How does a small protein hold on to a surface that is both charged and oily? The site we are looking at mixes arginines and glutamates, which are well served by water, with nonpolar patches and exposed loop backbone. A binder has to repay whatever water it displaces. Our target is the symmetrical bis(5'-nucleosyl)-tetraphosphatase from Bacillales incertae sedis. Every structure and binding outcome you will meet here is a model's prediction, not a measurement.

The target sequence: MEALLATIEAELRAELSPKRYRHVLGVAETARNLAPRAGVPEDEAVLAALLHDRCREWPAAELEAVLRRYRDVVWLDYAPVIWHGPVASYVARERYGIENVRVLEAIYYHTTGRGAMSSLDLVLWVADYIEPGRTFPEADVARKLAETDLEAAFRYGLSRSLIELIERGEKIHPAMWQAYNAIAGRRA

We start from this 63-residue minibinder: MRPALLRELAKLRRQLREDPGDERARAARDAVRAALRSRFGDRDPEALLIAFDDEINSFWGRF

Here is the predicted structure of the unmutated complex.
């Protein structure tokens, strides 16, 4: 585990812009801190966080090529900014030998969520939204919620993202609707 | 391609802060600036770089 993480960090430093690299490290530290309360092993949270943006800065044509190779083409109907999720999951398996399904799925769905969010999915999604480098107002609100209620932070952040996508007239991936519908029906 | 040009501009600006007399870095920076202007017209390349550096906190940077 330690040698694998060091290899991943070195490759991230070499390939990501400095700001995106710092963001990834911020997500990893935030996910590690959230993991105990969520019942998630810290090493799984760190691994998923380090890899989630592994392909974030790849050209869209390269992301498309991977999605077509794996015949995972529904993603191509949506904004290219979310294609790196599934691609990073494929790269995690193929390049780094990751076989842990919890980790692979958290990475795969990290831009959209999904209808059956695992605890690791929640940790990664929220960590990505609230890590200290995120300075948008919604991050401050979600960060406060996450102090006591990880699912409330997720519901808030997901809802704000959906509202903005709708206002922009963007297509919304089905997994994101499934994520919302799963939490909307569970009011306290 | 667009992020690649902006990354190169940032790198070259850093190199020139550390060694202002580096003529190869200066020529490279000017070529990258010209490529950005050719692609984006009136937009100042350094203003594009500032917008790129704030990408993490833009709406799309949240994904």
């Amino acid at each position: 585990m330690e040698a694998l993480l060091a290899t991943i960090e070195a490759e991230l430093r070499a390939e990501l812009s400095p700001k995106r690299y710092r963001h990834v490290l911020g997500v990893a530290e935030t996910a590690r801190n959230l993991a105990p309360r969520a019942g998630v092993p810290e090493d799984e949270a760190v691994l998923a966080a380090l890899l989630h943006d592994r392909c974030r800065e790849w050209p869209a044509a390269e992301l498309e090529a991977v999605l077509r190779r794996y015949r995972d083409v529904v993603w191509l109907d949506y904004a290219p900014v979310i294609w790196h999720g599934p691609v990073a999951s494929y790269v995690a398996r193929e390049r780094y030998g990751i076989e842990n399904v919890r980790v692979l799925e958290a990475i795969y769905y990290h831009t959209t969520g999904r209808g059956a969010m695992s605890s690791l999915d929640l940790v990664l999604w929220v960590a990505d939204y609230i890590e200290p480098g995120r300075t948008f107002p919604e991050a401050d609100v979600a960060r406060k919620l996450a102090e006591t209620d990880l699912e409330a932070a997720f519901r808030y952040g997901l809802s704000r993202s959906l509202i903005e996508l709708i206002e922009r007239g963007e297509k919304i991936h089905p997994a994101m609707w499934q994520a919302y519908n799963a939490i909307a029906g569970r009011r306290a | 391609m667009r992020p690649a040009l902006l990354r190169e501009l940032a790198k070259l600006r850093r190199q020139l802060r550390e060694d202002p007399g580096d003529e190869r870095a200066r020529a490279a920076r000017d070529a990258v600036r010209a490529a950005l202007r050719s692609r984006f017209g009136d937009r100042d390349p350094e203003a594009l770089l500032i917008a790129f550096d704030d990408e993490i906190n833009s709406f799309w940077g949240r994904f």

In the starting model, the binder's C-terminal loop makes the contacts. Each trial applies substitutions to the baseline, the best design so far, and is compared with it.

## Trial 1: Glu55Lys and Phe59Gly

Binder Glu55 forms salt bridges with target Arg20 and Arg56, while Phe59 rests against target Ser161, Glu164, Leu165 and Arg168. Replacing them with lysine and glycine is disfavored by the calculation, and no reliable pose emerges. Either the charge reversal or the missing ring could be responsible.

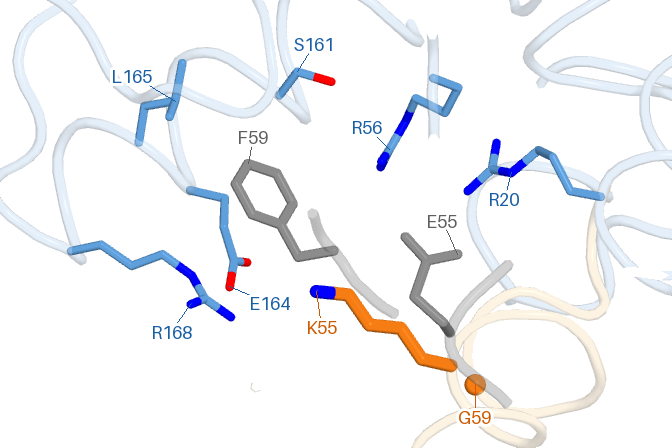
Glu55Lys and Phe59Gly on the earlier pose near target Arg20, Arg56 and Leu165, with old side chains gray, new ones orange and target residues blue. These views use one predicted model apiece and draw its polar contacts as dashes; the description keeps to bonds found in a majority of the models.

## Trial 2: Trp60Lys

Binder Trp60 lies against target Ala79, Val81, Leu165 and Glu170, and its backbone hydrogen-bonds to target Arg56. Lysine here is computed to be unfavorable, leaving the binder's placement uncertain. A thin, charged chain probably cannot cover this largely nonpolar patch.

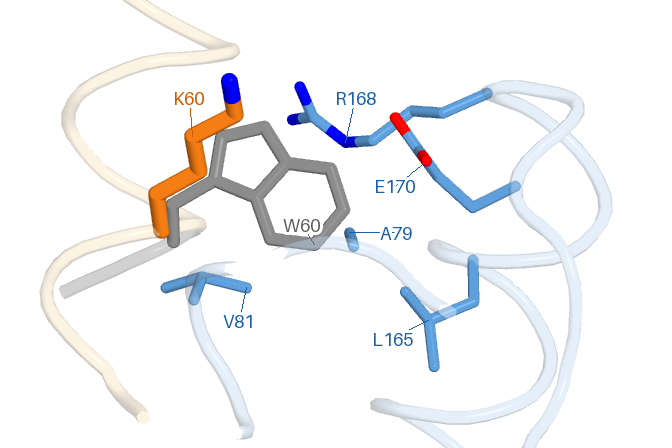
Trp60Lys beside target Ala79, Val81, Leu165 and Glu170.

## Trial 3: Ile56Val and Phe59Leu

Binder Ile56 contacts target Lys19, Arg20, His23 and Arg134. We shorten it to valine and turn Phe59, next to target Leu165, into leucine. The pair is disfavored, with no dependable pose. Both remain hydrophobic, so size or shape may matter at one position or both.

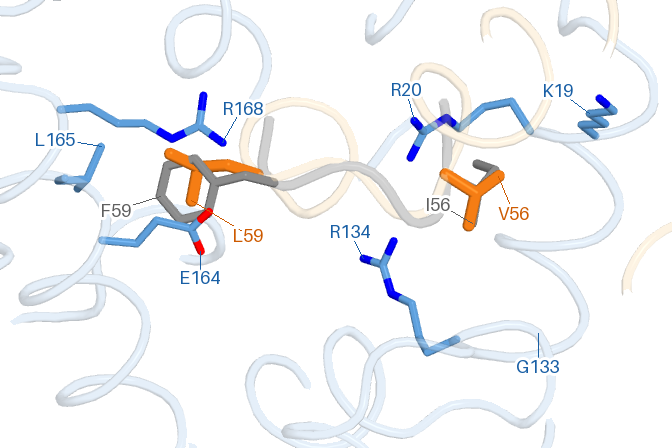
Ile56Val and Phe59Leu near target Lys19, Arg20, Leu165 and Arg168.

## Trial 4: Glu8Arg and Ala51Pro

Neither Glu8, in the binder's first helix, nor Ala51, in its loop, has a steady target contact. With arginine and proline, the computed result is essentially neutral, so we keep the baseline. The new residues also stay unengaged. The pose shifts, bringing binder Leu6 onto target Pro59 but breaking Glu55's salt bridges, perhaps an even trade.

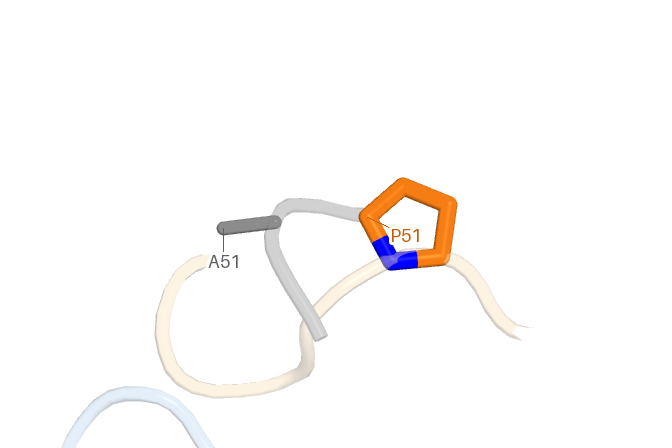
Ala51Pro, with the old binder laid onto the new pose and no target residue close enough to draw.

## Trial 5: Arg7Asn and Phe59Asn

Now asparagine replaces both binder Arg7, which has no lasting contact, and Phe59, which leans on target Leu165 and its neighbors. The calculation disfavors this variant and cannot place it confidently. Losing the ring is the likelier cause, though neither substitution is tested alone.

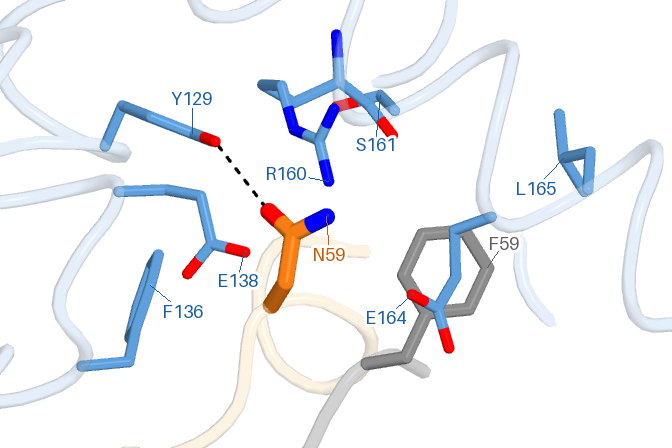
Phe59Asn near target Ser161, Glu164 and Leu165.

## Trial 6: Pro3Phe and Asp42Glu

Binder Pro3, in the first helix, and Asp42, in a loop, make no steady contact with the target. Phenylalanine and glutamate are computed to be about neutral, and neither is kept. They find no partners either, which probably explains the indifference.

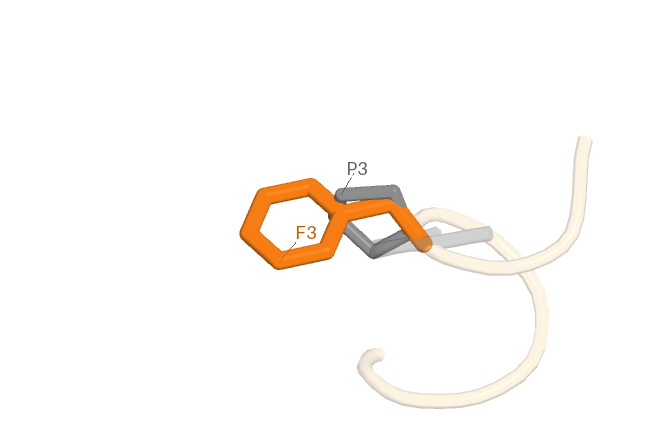
Pro3Phe, with the old binder overlaid on the new pose and no target residue within drawing range.

## Trial 7: Asn57Ser and Phe59Asn

Binder Asn57 hydrogen-bonds to the backbone of target Gly133 and Thr135. Serine takes its place, and Phe59, beside target Leu165, again becomes asparagine. This combination is computed to be unfavorable and yields no trustworthy pose. Serine may be too short for those bonds, but the missing ring confounds that reading.

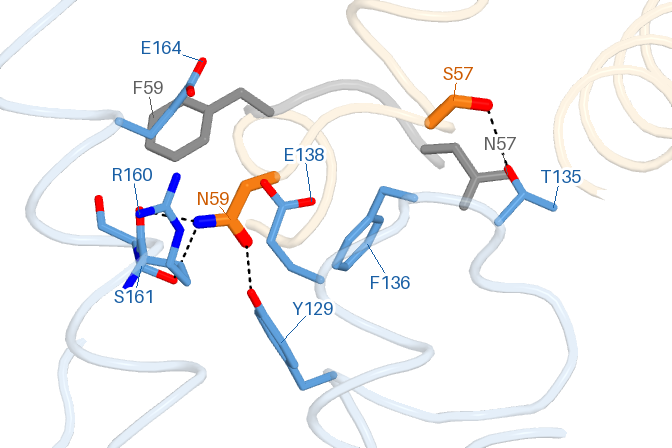
Asn57Ser and Phe59Asn near target Thr135, Phe136, Ser161 and Glu164.

## Trial 8: Pro3Phe and Leu48His

We return to Pro3Phe, now with histidine replacing Leu48 in the binder's loop. Neither original residue holds the target. The pair is strongly favored by the calculation and becomes the baseline.

The pose shifts. Phe3 settles against target Ala61, Glu62 and Ala65, while His48 touches Ala61 and makes backbone hydrogen bonds with Ala60 and Ala61. Binder Leu6 reaches target Pro59, and Arg7 reaches Trp58 and Pro59. Glu55's salt bridges and Ile56's packing against target Arg134 are lost, but a second contact area apparently outweighs them. Since Phe3 found no partner in trial 6, the two substitutions may cooperate.

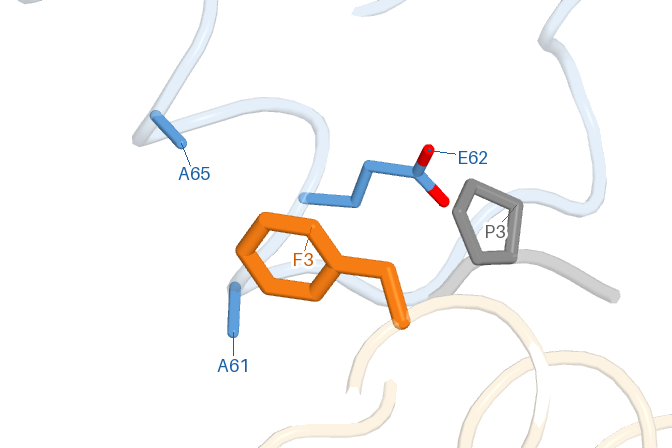
Pro3Phe against target Ala61, Glu62 and Ala65, with the old binder laid onto the new pose.

## Trial 9: Phe3Ala

What happens if binder Phe3, lying on target Ala61, Glu62 and Ala65, is trimmed to alanine? The substitution is disfavored. Ala3 has no steady contact, the pose moves, and binder Leu6 and Arg7 leave the target, although Ile56 regains its packing on target Arg134. The ring appears to hold this end of the helix down.

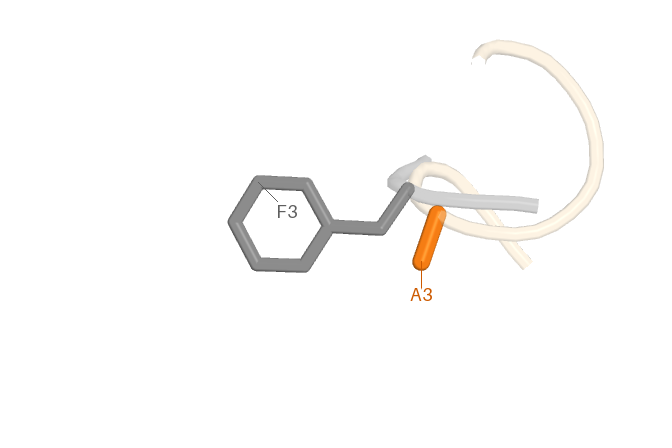
Phe3Ala, with the old binder superposed on the new pose and no target residue near enough to show.

## Trial 10: Arg14Leu and Phe63Tyr

Binder Arg14 forms a salt bridge with target Glu57, and the terminal Phe63 nestles among target Val81, Ile82, Thr111 and Leu165. Leucine and tyrosine are computed to be highly unfavorable, and no convincing pose remains. We may be paying for the lost charge pair, a hydroxyl in a mostly nonpolar pocket, or both.

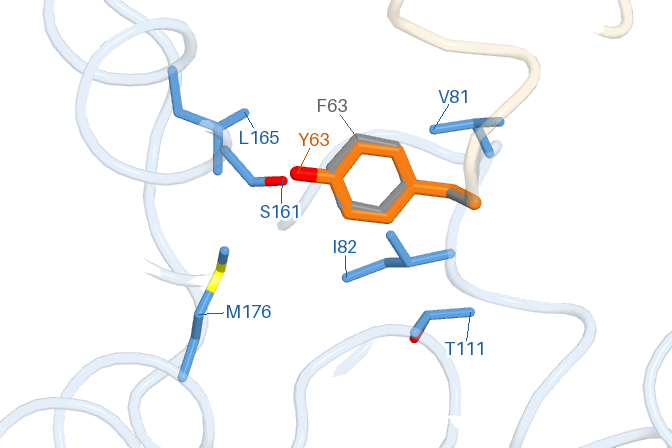
Phe63Tyr among target Val81, Ile82, Thr111 and Leu165.

## Trial 11: Trp60Phe

Binder Trp60, still covering target Ala79, Val81, Leu165 and Glu170, becomes phenylalanine. The calculation strongly disfavors this and gives no settled pose. Aromatic character alone seems insufficient; the patch probably needs the larger indole.

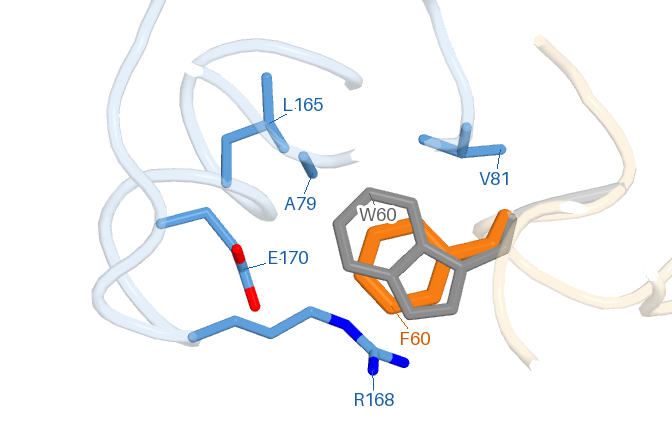
Trp60Phe beside target Ala79, Val81, Leu165 and Glu170.

## Trial 12: Ala47Arg and Ala51Pro

Two binder loop alanines without steady contacts become arginine and proline. The result is computed to be highly favorable, and both substitutions join the baseline. Pro51 now rests on target Pro80, while Arg47 has no regular partner. Proline may stiffen the loop in a useful shape, though we cannot divide the credit. It made no such contact in trial 4, so context seems to matter.

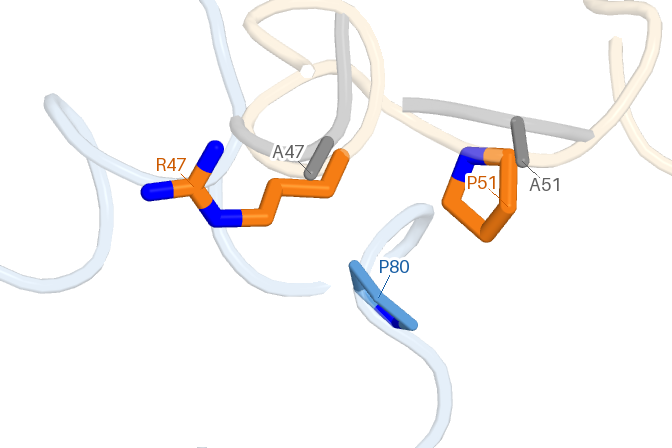
Ala47Arg and Ala51Pro, with target Pro80.

## Trial 13: Ile50Trp and Ile56Tyr

Binder Ile50 touches target Ala60 and Pro80, and Ile56 touches target Lys19, Arg20 and His23. Tryptophan and tyrosine in their places are heavily disfavored, and the model cannot dock the binder with confidence. One or both rings may be too bulky.

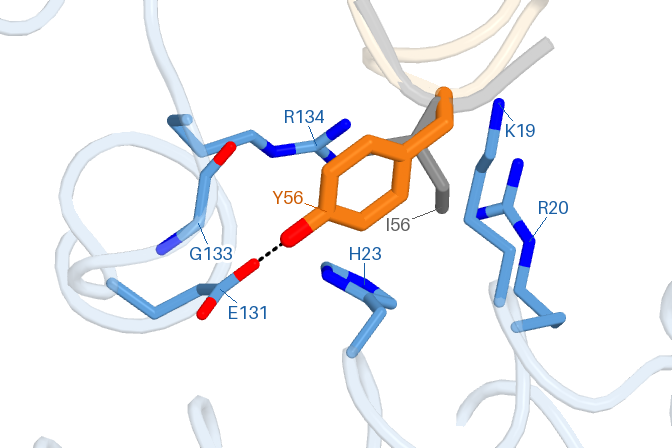
Ile56Tyr near target Lys19, Arg20, His23 and Arg134.

## Trial 14: Asn57Leu and Phe63Leu

Leucine replaces binder Asn57, hydrogen-bonded to target Gly133 and Thr135, and Phe63, packed against target Ile82, Thr111 and Leu165. This is computed to be very unfavorable. Leu57 touches target Arg168 instead, and Leu63 keeps its backbone bond to target Arg56 but packs only against Thr111.

Binder Ser58 and Phe59 gain hydrogen bonds to target Glu164, yet contacts with target Lys19, Arg20 and Pro80 are lost. The loop probably suffers from both a missing polar anchor and an underfilled pocket.

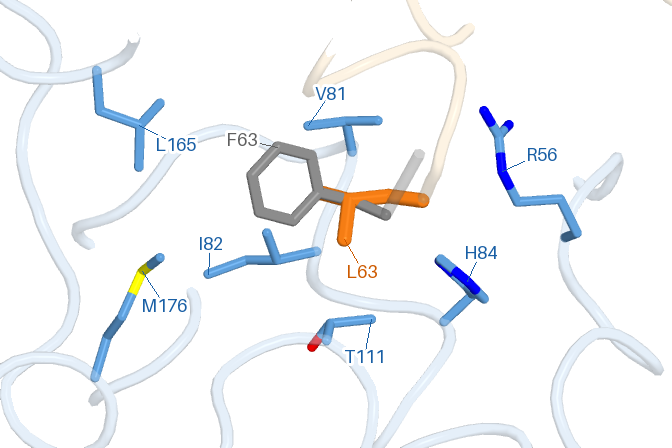
Phe63Leu among target Arg56, Ile82, Thr111 and Leu165.

## Trial 15: Arg14Thr and Arg62Gln

Binder Arg14 pairs with target Glu57, while Arg62 pairs with target Glu138 and lies against Phe136. Threonine and glutamine are disfavored by the calculation. Thr14 only grazes target Ser17 and Glu57. Gln62 stays on Phe136 and adds a backbone bond to target Arg134, while binder Ile56 slips off target Lys19. The vanished salt bridges are the likely cost.

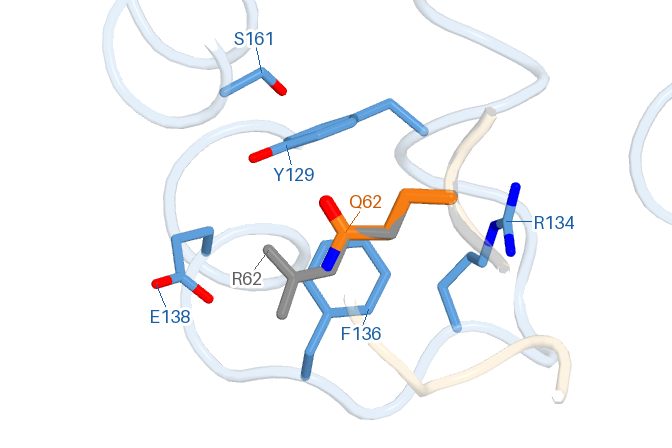
Arg62Gln near target Arg134, Phe136 and Glu138.

## Trial 16: Arg7Val

By now, binder Arg7 forms salt bridges with target Glu15 and Glu62 and lies across Trp58 and Pro59. Valine is computed to be strongly unfavorable. It keeps only the Pro59 contact, suggesting that this position needs arginine's reach and charge.

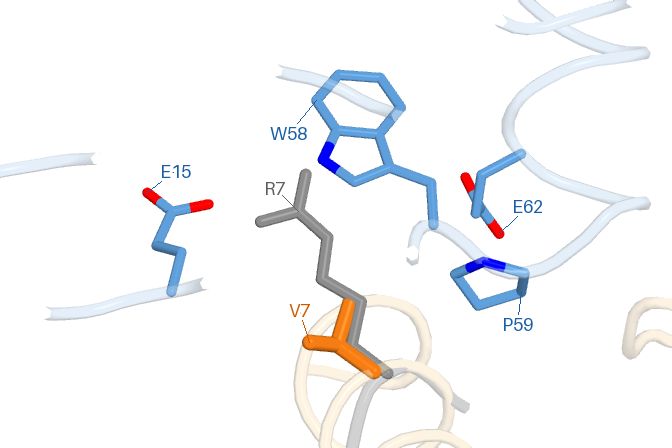
Arg7Val beside target Glu15, Trp58, Pro59 and Glu62.

## Trial 17: Phe3His and Trp60Asp

Binder Phe3, on the target helix around Ala61, becomes histidine, and Trp60, on the patch around Val81 and Leu165, becomes aspartate. The calculation disfavors this by a wide margin. His3 touches only target Glu62. Asp60 gains a salt bridge to target Arg168 but abandons the patch. Binder Asp54 loses its bridge to target Arg56 and sits near the like-charged Glu57. The new charge pair seems a poor return for the lost packing.

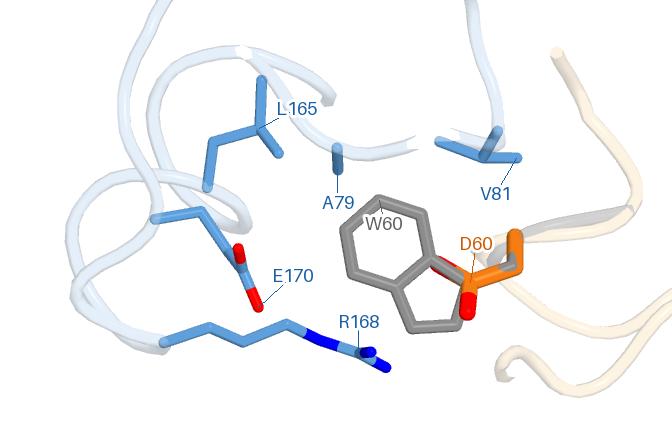
Trp60Asp near target Val81, Leu165, Arg168 and Glu170.

## Trial 18: Phe52Glu

Binder Phe52, a loop residue resting on target Val81, becomes glutamate. The substitution is favored by the calculation and enters the baseline. Glu52 merely brushes target Pro80 and Val81, while binder Ile50 now reaches Val81. The loop may seat better without the ring, though the contacts do not fully explain the gain.

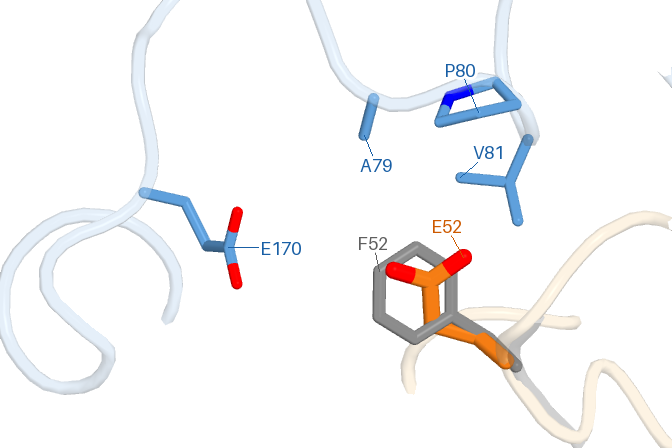
Phe52Glu beside target Pro80, Val81 and Glu170.

## What the target asks of a binder

The best design carries Pro3Phe, Ala47Arg, Leu48His, Ala51Pro and Phe52Glu. It is strongly favored over the start, with a confidently predicted interface.

Its sequence: MRFALLRELAKLRRQLREDPGDERARAARDAVRAALRSRFGDRDPERHLIPEDDEINSFWGRF

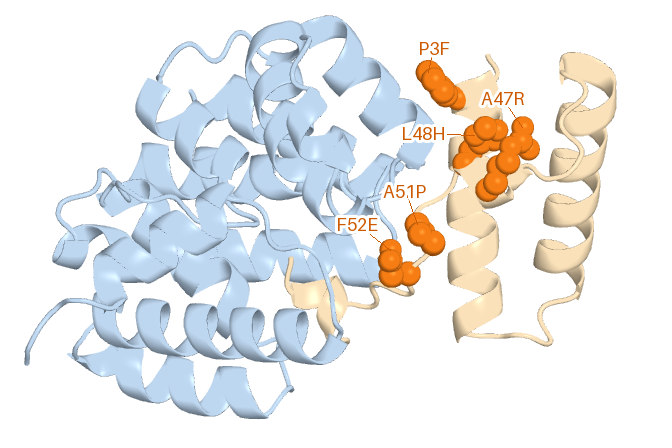
The final complex, with the target pale blue, the binder pale orange and side chains that differ from the start as orange spheres.

The predictions favor a binder that grips with both its terminal loop and its first helix. In the loop, the clearest preference is tryptophan at position 60, over target Val81 and Leu165. Paired substitutions also support keeping phenylalanine at 59 and 63, isoleucine at 50 and 56, asparagine at 57 for the target's loop backbone, and arginine at 62 for target Glu138. The favored loop also has His48 against target Ala61, Pro51 on target Pro80, and glutamate at 52.

On the helix, the predictions favor phenylalanine at 3 and arginine at 7, the latter reaching target Glu15 and Glu62. Arginine at 14, facing target Glu57, has less direct support.

They argue against shrinking the anchoring rings or making them polar, enlarging the isoleucines together, and stripping these arginines of their charge. The gains come from positions that start with little or no contact, where changes can extend the interface and leave its anchors in place.